# A nanobody against ATP phosphoribosyltransferase

The target is ATP phosphoribosyltransferase from Pseudomonadota, possibly just one domain: MLARRIQSVQQAQERKYIVFHAPKSALERIAQKLPGAESPTILPLPGSSDKVAVHVVSSERVFWNTLETIQELGASSILVLPIEKMLE

The starting nanobody: QVQLQESGGGLVQAGGSLRLSCAASGRIPNNLIMGWFRQAPGKEREFVAAVRWSVGTTYNADSVKGRFTISRDNAKNTVSLQMNSLKPEDTAVYYCAARNGLRINSDEYDYWGQGTQVTVSS

The predicted pose of the binder on its target:
């Protein structure tokens, strides 16, 4: 019981919540650069026929060069947020 | 759970066409990716094509680009694979598959149909 609580906290501190906007046409290329992206939420953006908001949980560390790469592929408004608590 | 049921398989001459359909039922996540894999005798299962349910973006394997078209019908909860210019090497069991993930071209699909046989004779 205690070991599971410690492990759960460590896991949350390693995982990040990633939020960005992207053209629909770029989603697969961006996804190839985000290994471990899980549980996506993909929402159309009001007033845009070609852009979406994407929210994912990353099961792997996200490095600065990864963020630069997806930005070059068309991602914008990129946020990387800590996860305080996560239930799966 | 998502349950998947394929239909539309059969025997067709080389150069011909077939249309496969997959009906999804149960609780369907908004961000489901649905598509098709195939497995020929003695070979590993391979990705064919899939579509993101919520936004309609698609991805086709290089081996079927230009010949196969995947589409969705949100009203009927179905995904269809239009297969044109069929070749004997397209002979396989075709499986409808689905995943809750971001990347379409992935081996990690969570839900599977039982498969439908497609046979292309020369």

The site spans the target's helical Lys24, Leu27, Glu28, Ala31 and Gln32, strand residues Phe20, Ile42, Val52, Val54 and Val56, and loop residues Leu34, Pro35, Ala37, Ser39 and Pro40. Numbering runs sequentially along each chain, without an antibody scheme. All structures and outcomes here are computed predictions, untested by experiment.

Each candidate modifies the current lead, initially the starting nanobody, and is compared with it. Mutated residues belong to the binder, and the residues they touch to the target.

## CDR3 and its neighbouring loops

What happens with Ser54→Gly, Arg103→Leu and Ile104→Met? Ser54 in CDR2 grazes Ile42. In CDR3, Arg103 rests on Ala31 and Gln32, while Ile104 lies against Glu28 and hydrogen-bonds to it through the backbone. The combination is predicted to be very harmful. No reliable binding mode emerges, leaving the cause unclear.

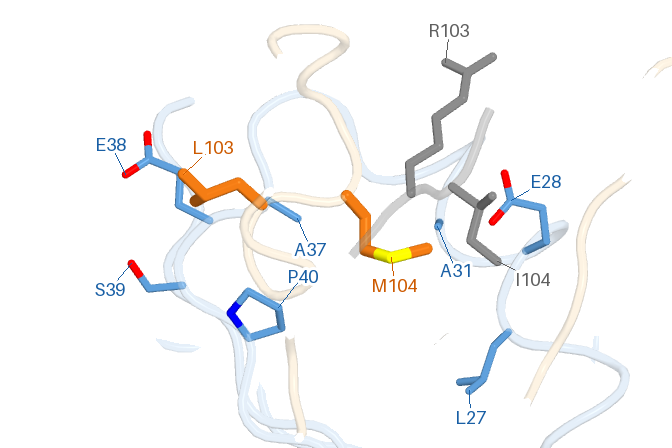
Ile104→Met and Arg103→Leu overlaid on the lead's pose near Glu28, Ala31 and Pro40, with old side chains gray, new ones orange and target residues blue. Only one of the repeated predictions is pictured each time, with dashes for its possible hydrogen bonds; only those that persist from model to model count as bonds in the text.

How do Asn31→Asp, Leu102→Phe and Asn105→Val fare? Asn31 in CDR1 hydrogen-bonds to the backbone of Pro40 and Ile42, Leu102 touches Ala31, Ala37 and Pro40, and Asn105's backbone bonds to Glu28. Together they are predicted to stabilize the complex, and this becomes the current lead. Asp31 loses those bonds, but Phe102 reaches Ile42, Val54 and Val56, and Val105 adds a backbone bond to Gln32. Burying an aromatic ring among nonpolar side chains plausibly helps, although no mutation is isolated.

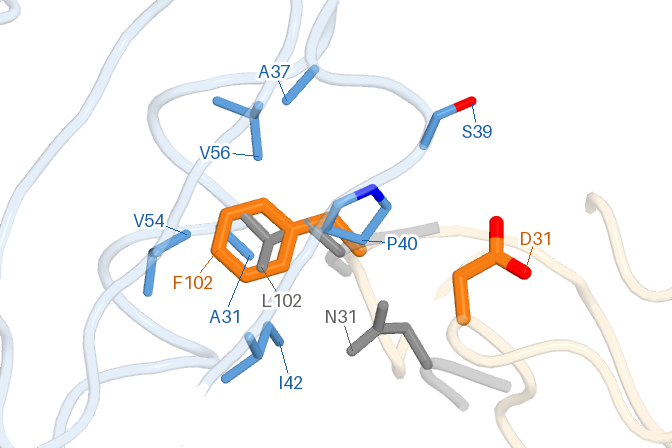
Leu102→Phe and Asn31→Asp beside target Pro40, Ile42, Val54 and Val56.

What about Asn100→Thr and Ser106→Asn, at CDR3 positions without lasting target contacts? The pair is predicted to be advantageous and is carried into the current lead. Thr100 still makes no consistent contact, while Asn106 hydrogen-bonds to Gln32. Its longer amide side chain may account for the gain, though Thr100 could influence loop shape.

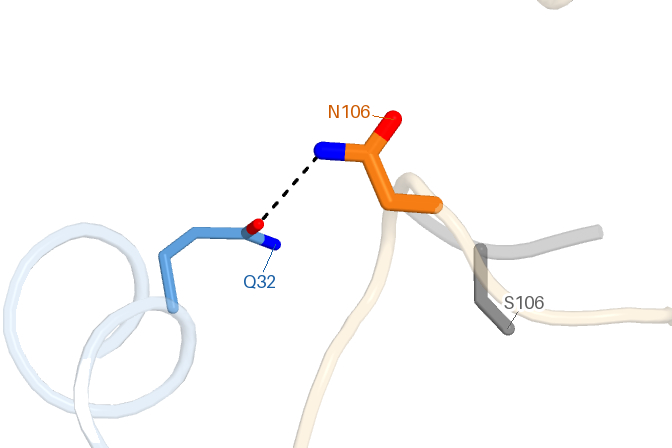
Ser106→Asn beside target Gln32.

## CDR2, CDR3 and the target helix

What follows from Arg52→Lys and Tyr59→Arg in CDR2? Arg52 lies against Leu27 and forms a salt bridge with Glu28, which Tyr59 also touches. This candidate is expected to be a much weaker binder, with no dependable pose. Positive charge alone seems insufficient near Glu28, so side-chain shape may matter.

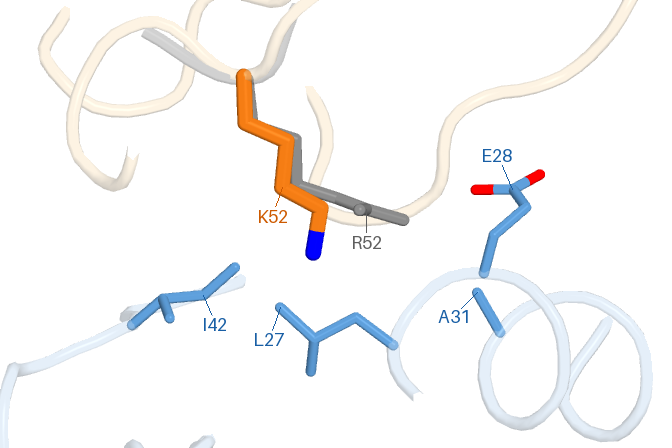
Arg52→Lys overlaid on the lead's pose near target Leu27 and Glu28.

How does Ser54→Asn combine with Ile104→Val? Ser54 brushes Ile42, and Ile104 meets Glu28. The pair is predicted to destabilize the complex. Both replacements keep those contacts, while binder Arg103 trades a contact with Pro35 for a hydrogen bond to Leu34's backbone. These shifts offer no clear explanation.

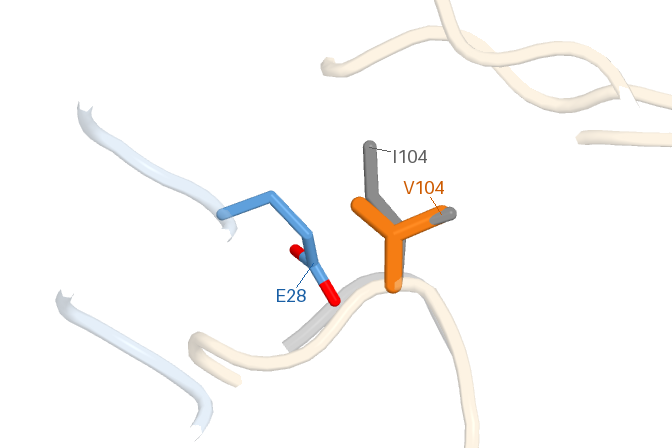
Ile104→Val beside target Glu28.

What is the effect of Arg52→Ala, Ile104→Glu and Val105→Lys? All three original residues engage Glu28, the latter two through backbone bonds. The set is predicted to be severely damaging, and no convincing complex forms. Removing the salt bridge while placing an acid near Glu28 is a likely cause.

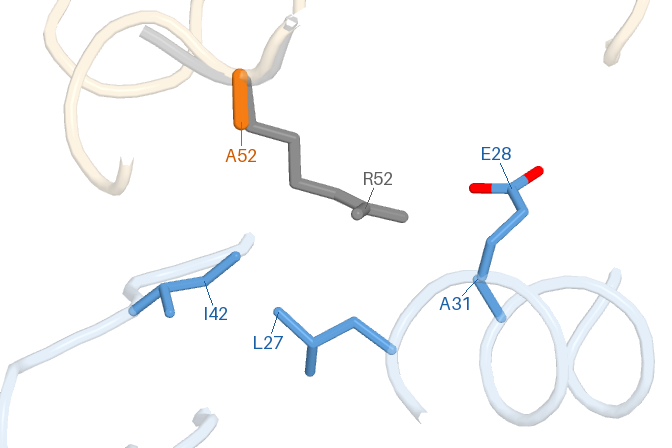
Arg52→Ala overlaid on the lead's pose near target Leu27 and Glu28.

Where do Arg52→Pro and Arg103→Asn take the design? Arg52 pairs with Glu28, and Arg103 covers Ala31, Gln32 and Pro35. They are predicted to destabilize the complex greatly, leaving its arrangement uncertain. Both replacements have less reach, and proline may also distort CDR2.

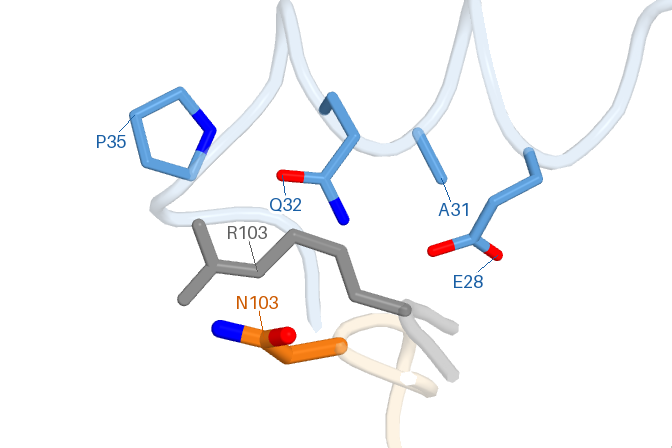
Arg103→Asn overlaid on the lead's pose near target Ala31, Gln32 and Pro35.

What do Arg52→Tyr and Tyr59→Leu do, where both original residues contact Glu28? A weaker binder is expected. Tyr52 touches Leu27 and Ile42 and hydrogen-bonds to Glu28, while Leu59 still meets Glu28. Tyrosine may partly mimic arginine's reach and hydrogen bonding, but it cannot supply the charge.

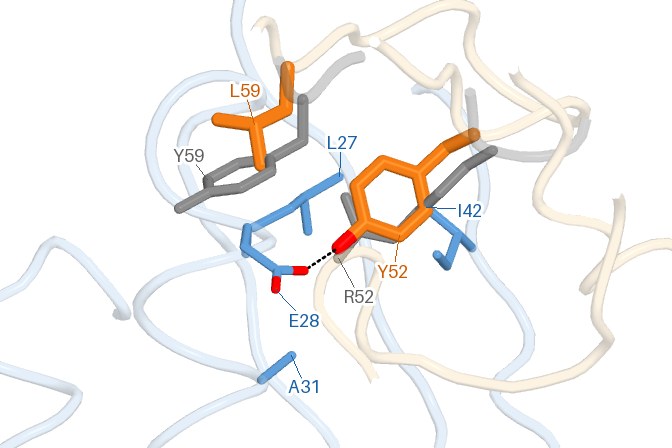
Arg52→Tyr and Tyr59→Leu beside target Leu27, Glu28 and Ile42.

How do Ser54→Ala, Thr57→Val and Arg103→Val perform? The original residues touch Ile42, Lys24 and the Ala31–Pro35 stretch, respectively. The trio is predicted to be harmful. Val57 adds a contact with Leu27, but Val103 misses Pro35, and binder Asn106 loses its bond to Gln32. The losses around CDR3 may outweigh the extra nonpolar contact.

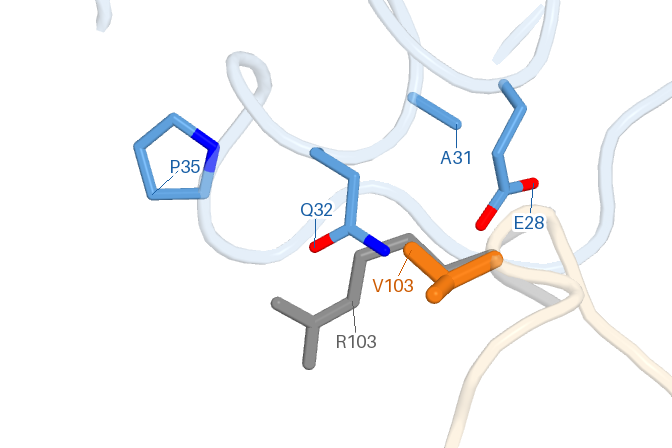
Arg103→Val beside target Ala31, Gln32 and Pro35.

What if Ser54→Ala accompanies Val105→Ser? Ser54 skims Ile42, and Val105's backbone bonds to Glu28 and Gln32. The change is predicted to be damaging. Ser105 bonds to both through its hydroxyl, yet binder Phe102 loses Val56, Arg103 loses Pro35 and Asn106 loses Gln32. The new polar contacts may come at the cost of how CDR3 sits.

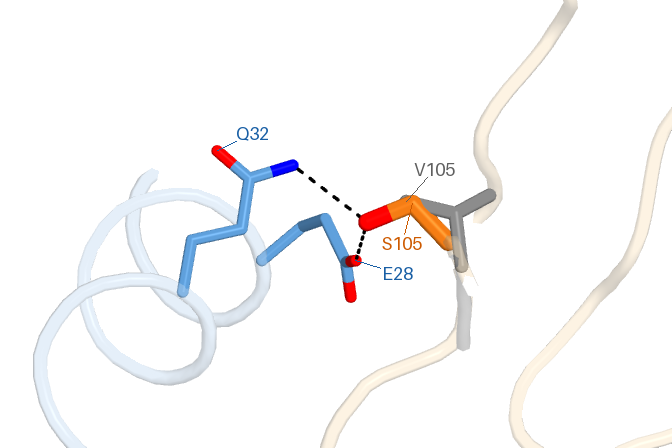
Val105→Ser beside target Glu28 and Gln32.

## The nonpolar patch and its rim

What comes of Tyr59→Asp and Phe102→Leu? Tyr59 leans on Glu28, and in the current lead Phe102 contacts Phe20, Leu27, Ala31, Pro40, Ile42, Val54 and Val56. A far weaker binder is expected. Asp59 puts negative charge beside Glu28, Leu102 retains only Ala31, Pro40 and Ile42, and CDR3's hydrogen bonds to Gln32 disappear. Repulsion and shallower packing probably both contribute.

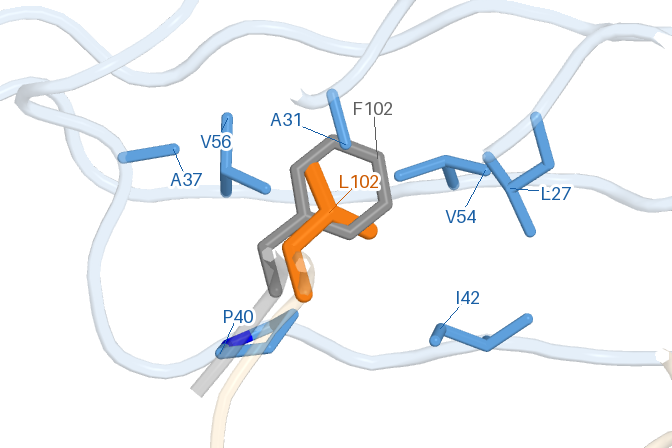
Phe102→Leu beside target Ala31, Pro40, Ile42, Val54 and Val56.

How does the complex respond to Arg52→Gln and Asn106→Asp? Arg52 holds Glu28, and Asn106 bonds to Gln32. The pair is predicted to be highly damaging, and no credible pose remains. Losing a positive charge and adding a negative one probably suits the acidic Glu28 poorly.

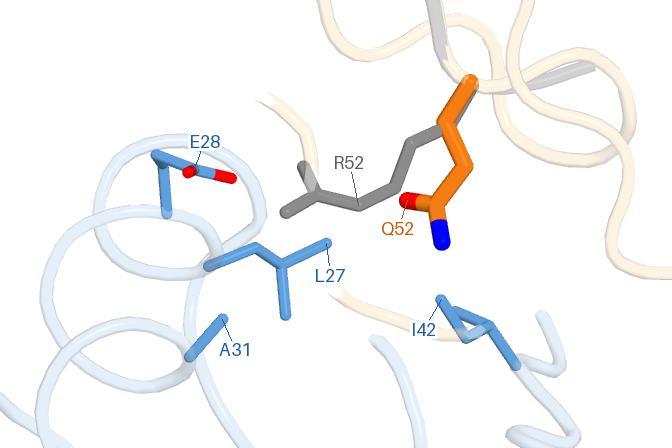
Arg52→Gln overlaid on the lead's pose near target Leu27 and Glu28.

What results from Tyr59→Arg and Phe102→Val? Tyr59 flanks Glu28, and Phe102 occupies the nonpolar patch. These mutations are predicted to destabilize the complex sharply, with no clear placement of the binder. Valine is probably too short to fill the patch, though Arg59 may share responsibility.

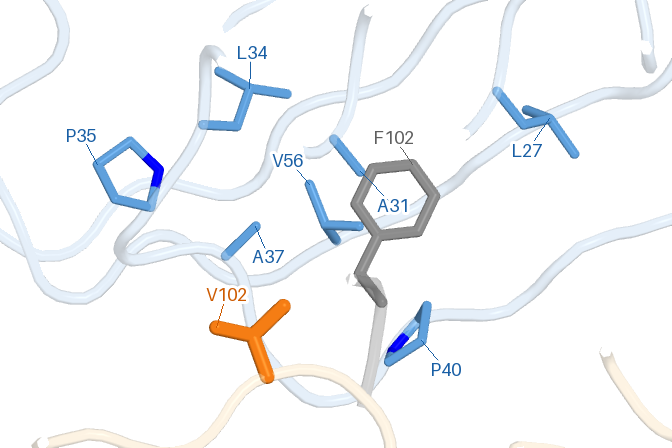
Phe102→Val overlaid on the lead's pose near target Leu27, Ala31, Pro40 and Val56.

What should be expected of Asp31→Arg and Arg103→Tyr? Asp31 touches Pro40, and Arg103 lies along Ala31, Gln32 and Pro35. The prediction is a much weaker binder without a trustworthy pose. The charge reversal or the rigid ring could be responsible, but the contacts cannot distinguish them.

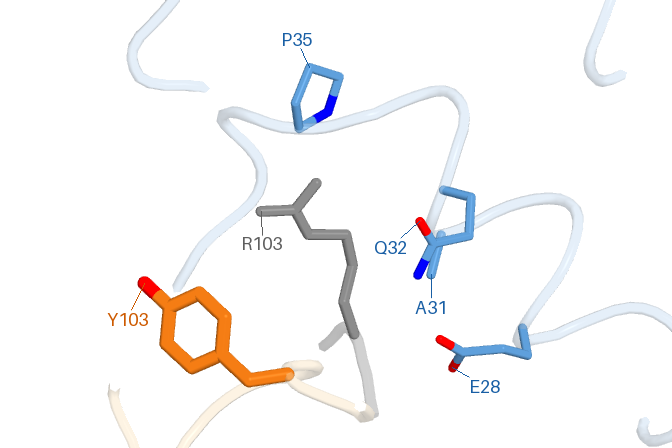
Arg103→Tyr overlaid on the lead's pose near target Ala31, Gln32 and Pro35.

How do Phe102→Leu and Arg103→Leu work out, at neighbours covering the patch and its rim? They are predicted to be very harmful, and the binder finds no well-defined position. The starting design does adopt a pose with Leu102, so losing Arg103 probably adds to the cost of the smaller side chain.

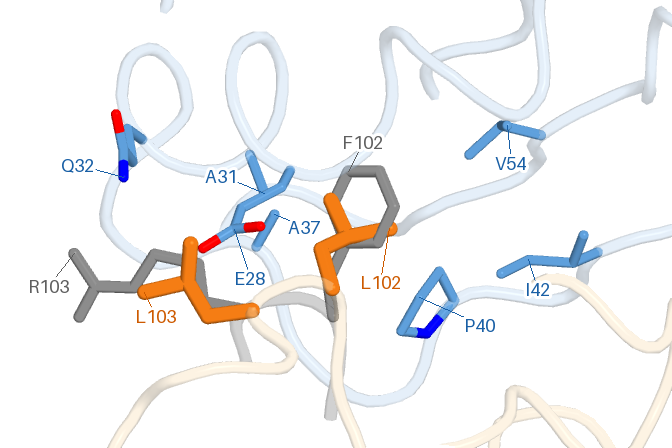
Phe102→Leu and Arg103→Leu near target Ala31, Gln32, Pro40 and Ile42.

What happens under Tyr59→Lys, Phe102→Tyr and Arg103→Lys? The original residues contact Glu28, the nonpolar patch and the rim around Gln32, respectively. This set is predicted to be strongly damaging and yields no reliable pose. Tyrosine's hydroxyl may be costly to bury, although either lysine could also contribute.

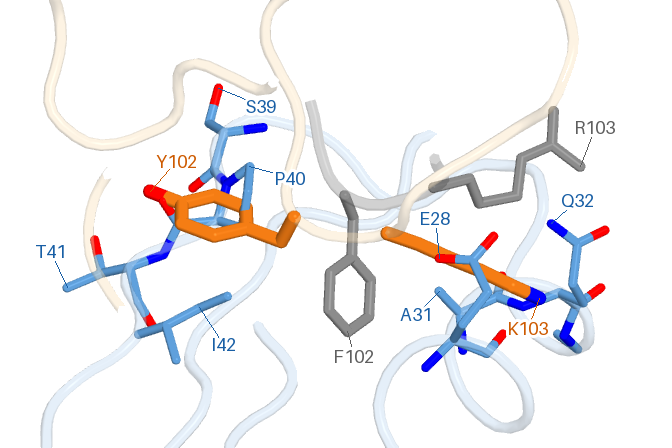
Phe102→Tyr and Arg103→Lys overlaid on the lead's pose near target Ala31, Gln32, Pro40 and Ile42.

What do Arg52→Ser, Gly101→Thr and Arg103→Thr bring? The arginines engage the target helix, while Gly101 in CDR3 just brushes Pro40. The candidate is expected to bind far more weakly, and its pose is unresolved. Short side chains probably cannot replace the arginines' contacts, and threonine may restrict the loop.

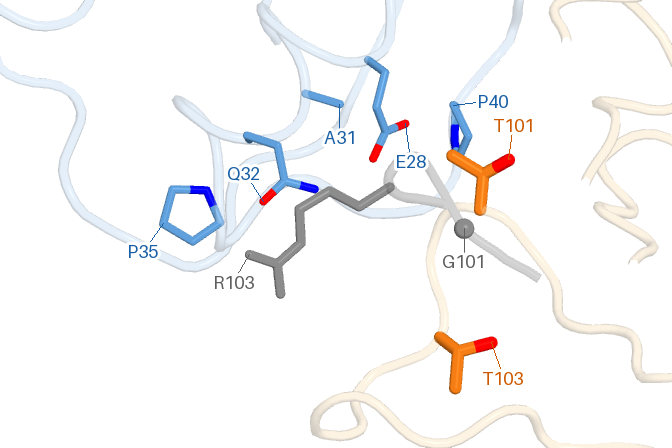
Arg103→Thr and Gly101→Thr overlaid on the lead's pose near target Gln32, Pro35 and Pro40.

## The whole interface

The best design carries Asn31→Asp, Asn100→Thr, Leu102→Phe, Asn105→Val and Ser106→Asn. It is expected to be a much stronger binder than the start, with moderate confidence in the modelled interface.

Its sequence: QVQLQESGGGLVQAGGSLRLSCAASGRIPNDLIMGWFRQAPGKEREFVAAVRWSVGTTYNADSVKGRFTISRDNAKNTVSLQMNSLKPEDTAVYYCAARTGFRIVNDEYDYWGQGTQVTVSS

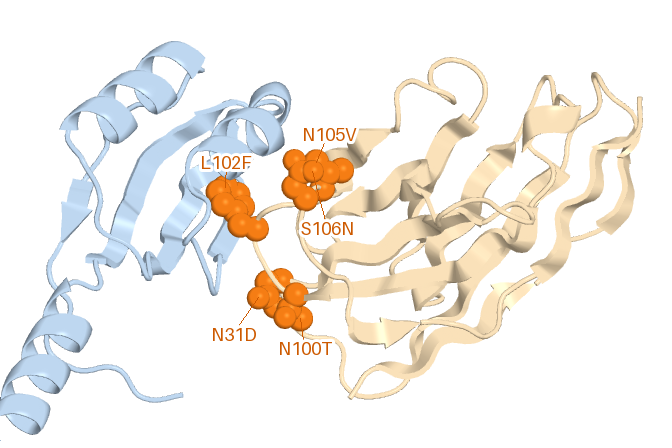
The final complex, with the target pale blue, the binder pale orange and side chains that differ from the start as orange spheres.

Because mutations always come in groups, preferences at single positions are inferences. The predictions favor a large nonpolar ring at binder position 102, with phenylalanine filling the patch around target Phe20, Leu27, Ile42, Val54 and Val56. They favor arginine at binder position 52 to pair with target Glu28, with the binder's Tyr59 alongside.

In CDR3, they favor the long Arg103 over target Ala31, Gln32 and Pro35, branched nonpolar Ile104 and Val105 with their backbones bonded to the helix, and an amide at 106 for target Gln32. They disfavor acids near Glu28, smaller or more polar side chains at 102, and replacing either interface arginine, even with lysine.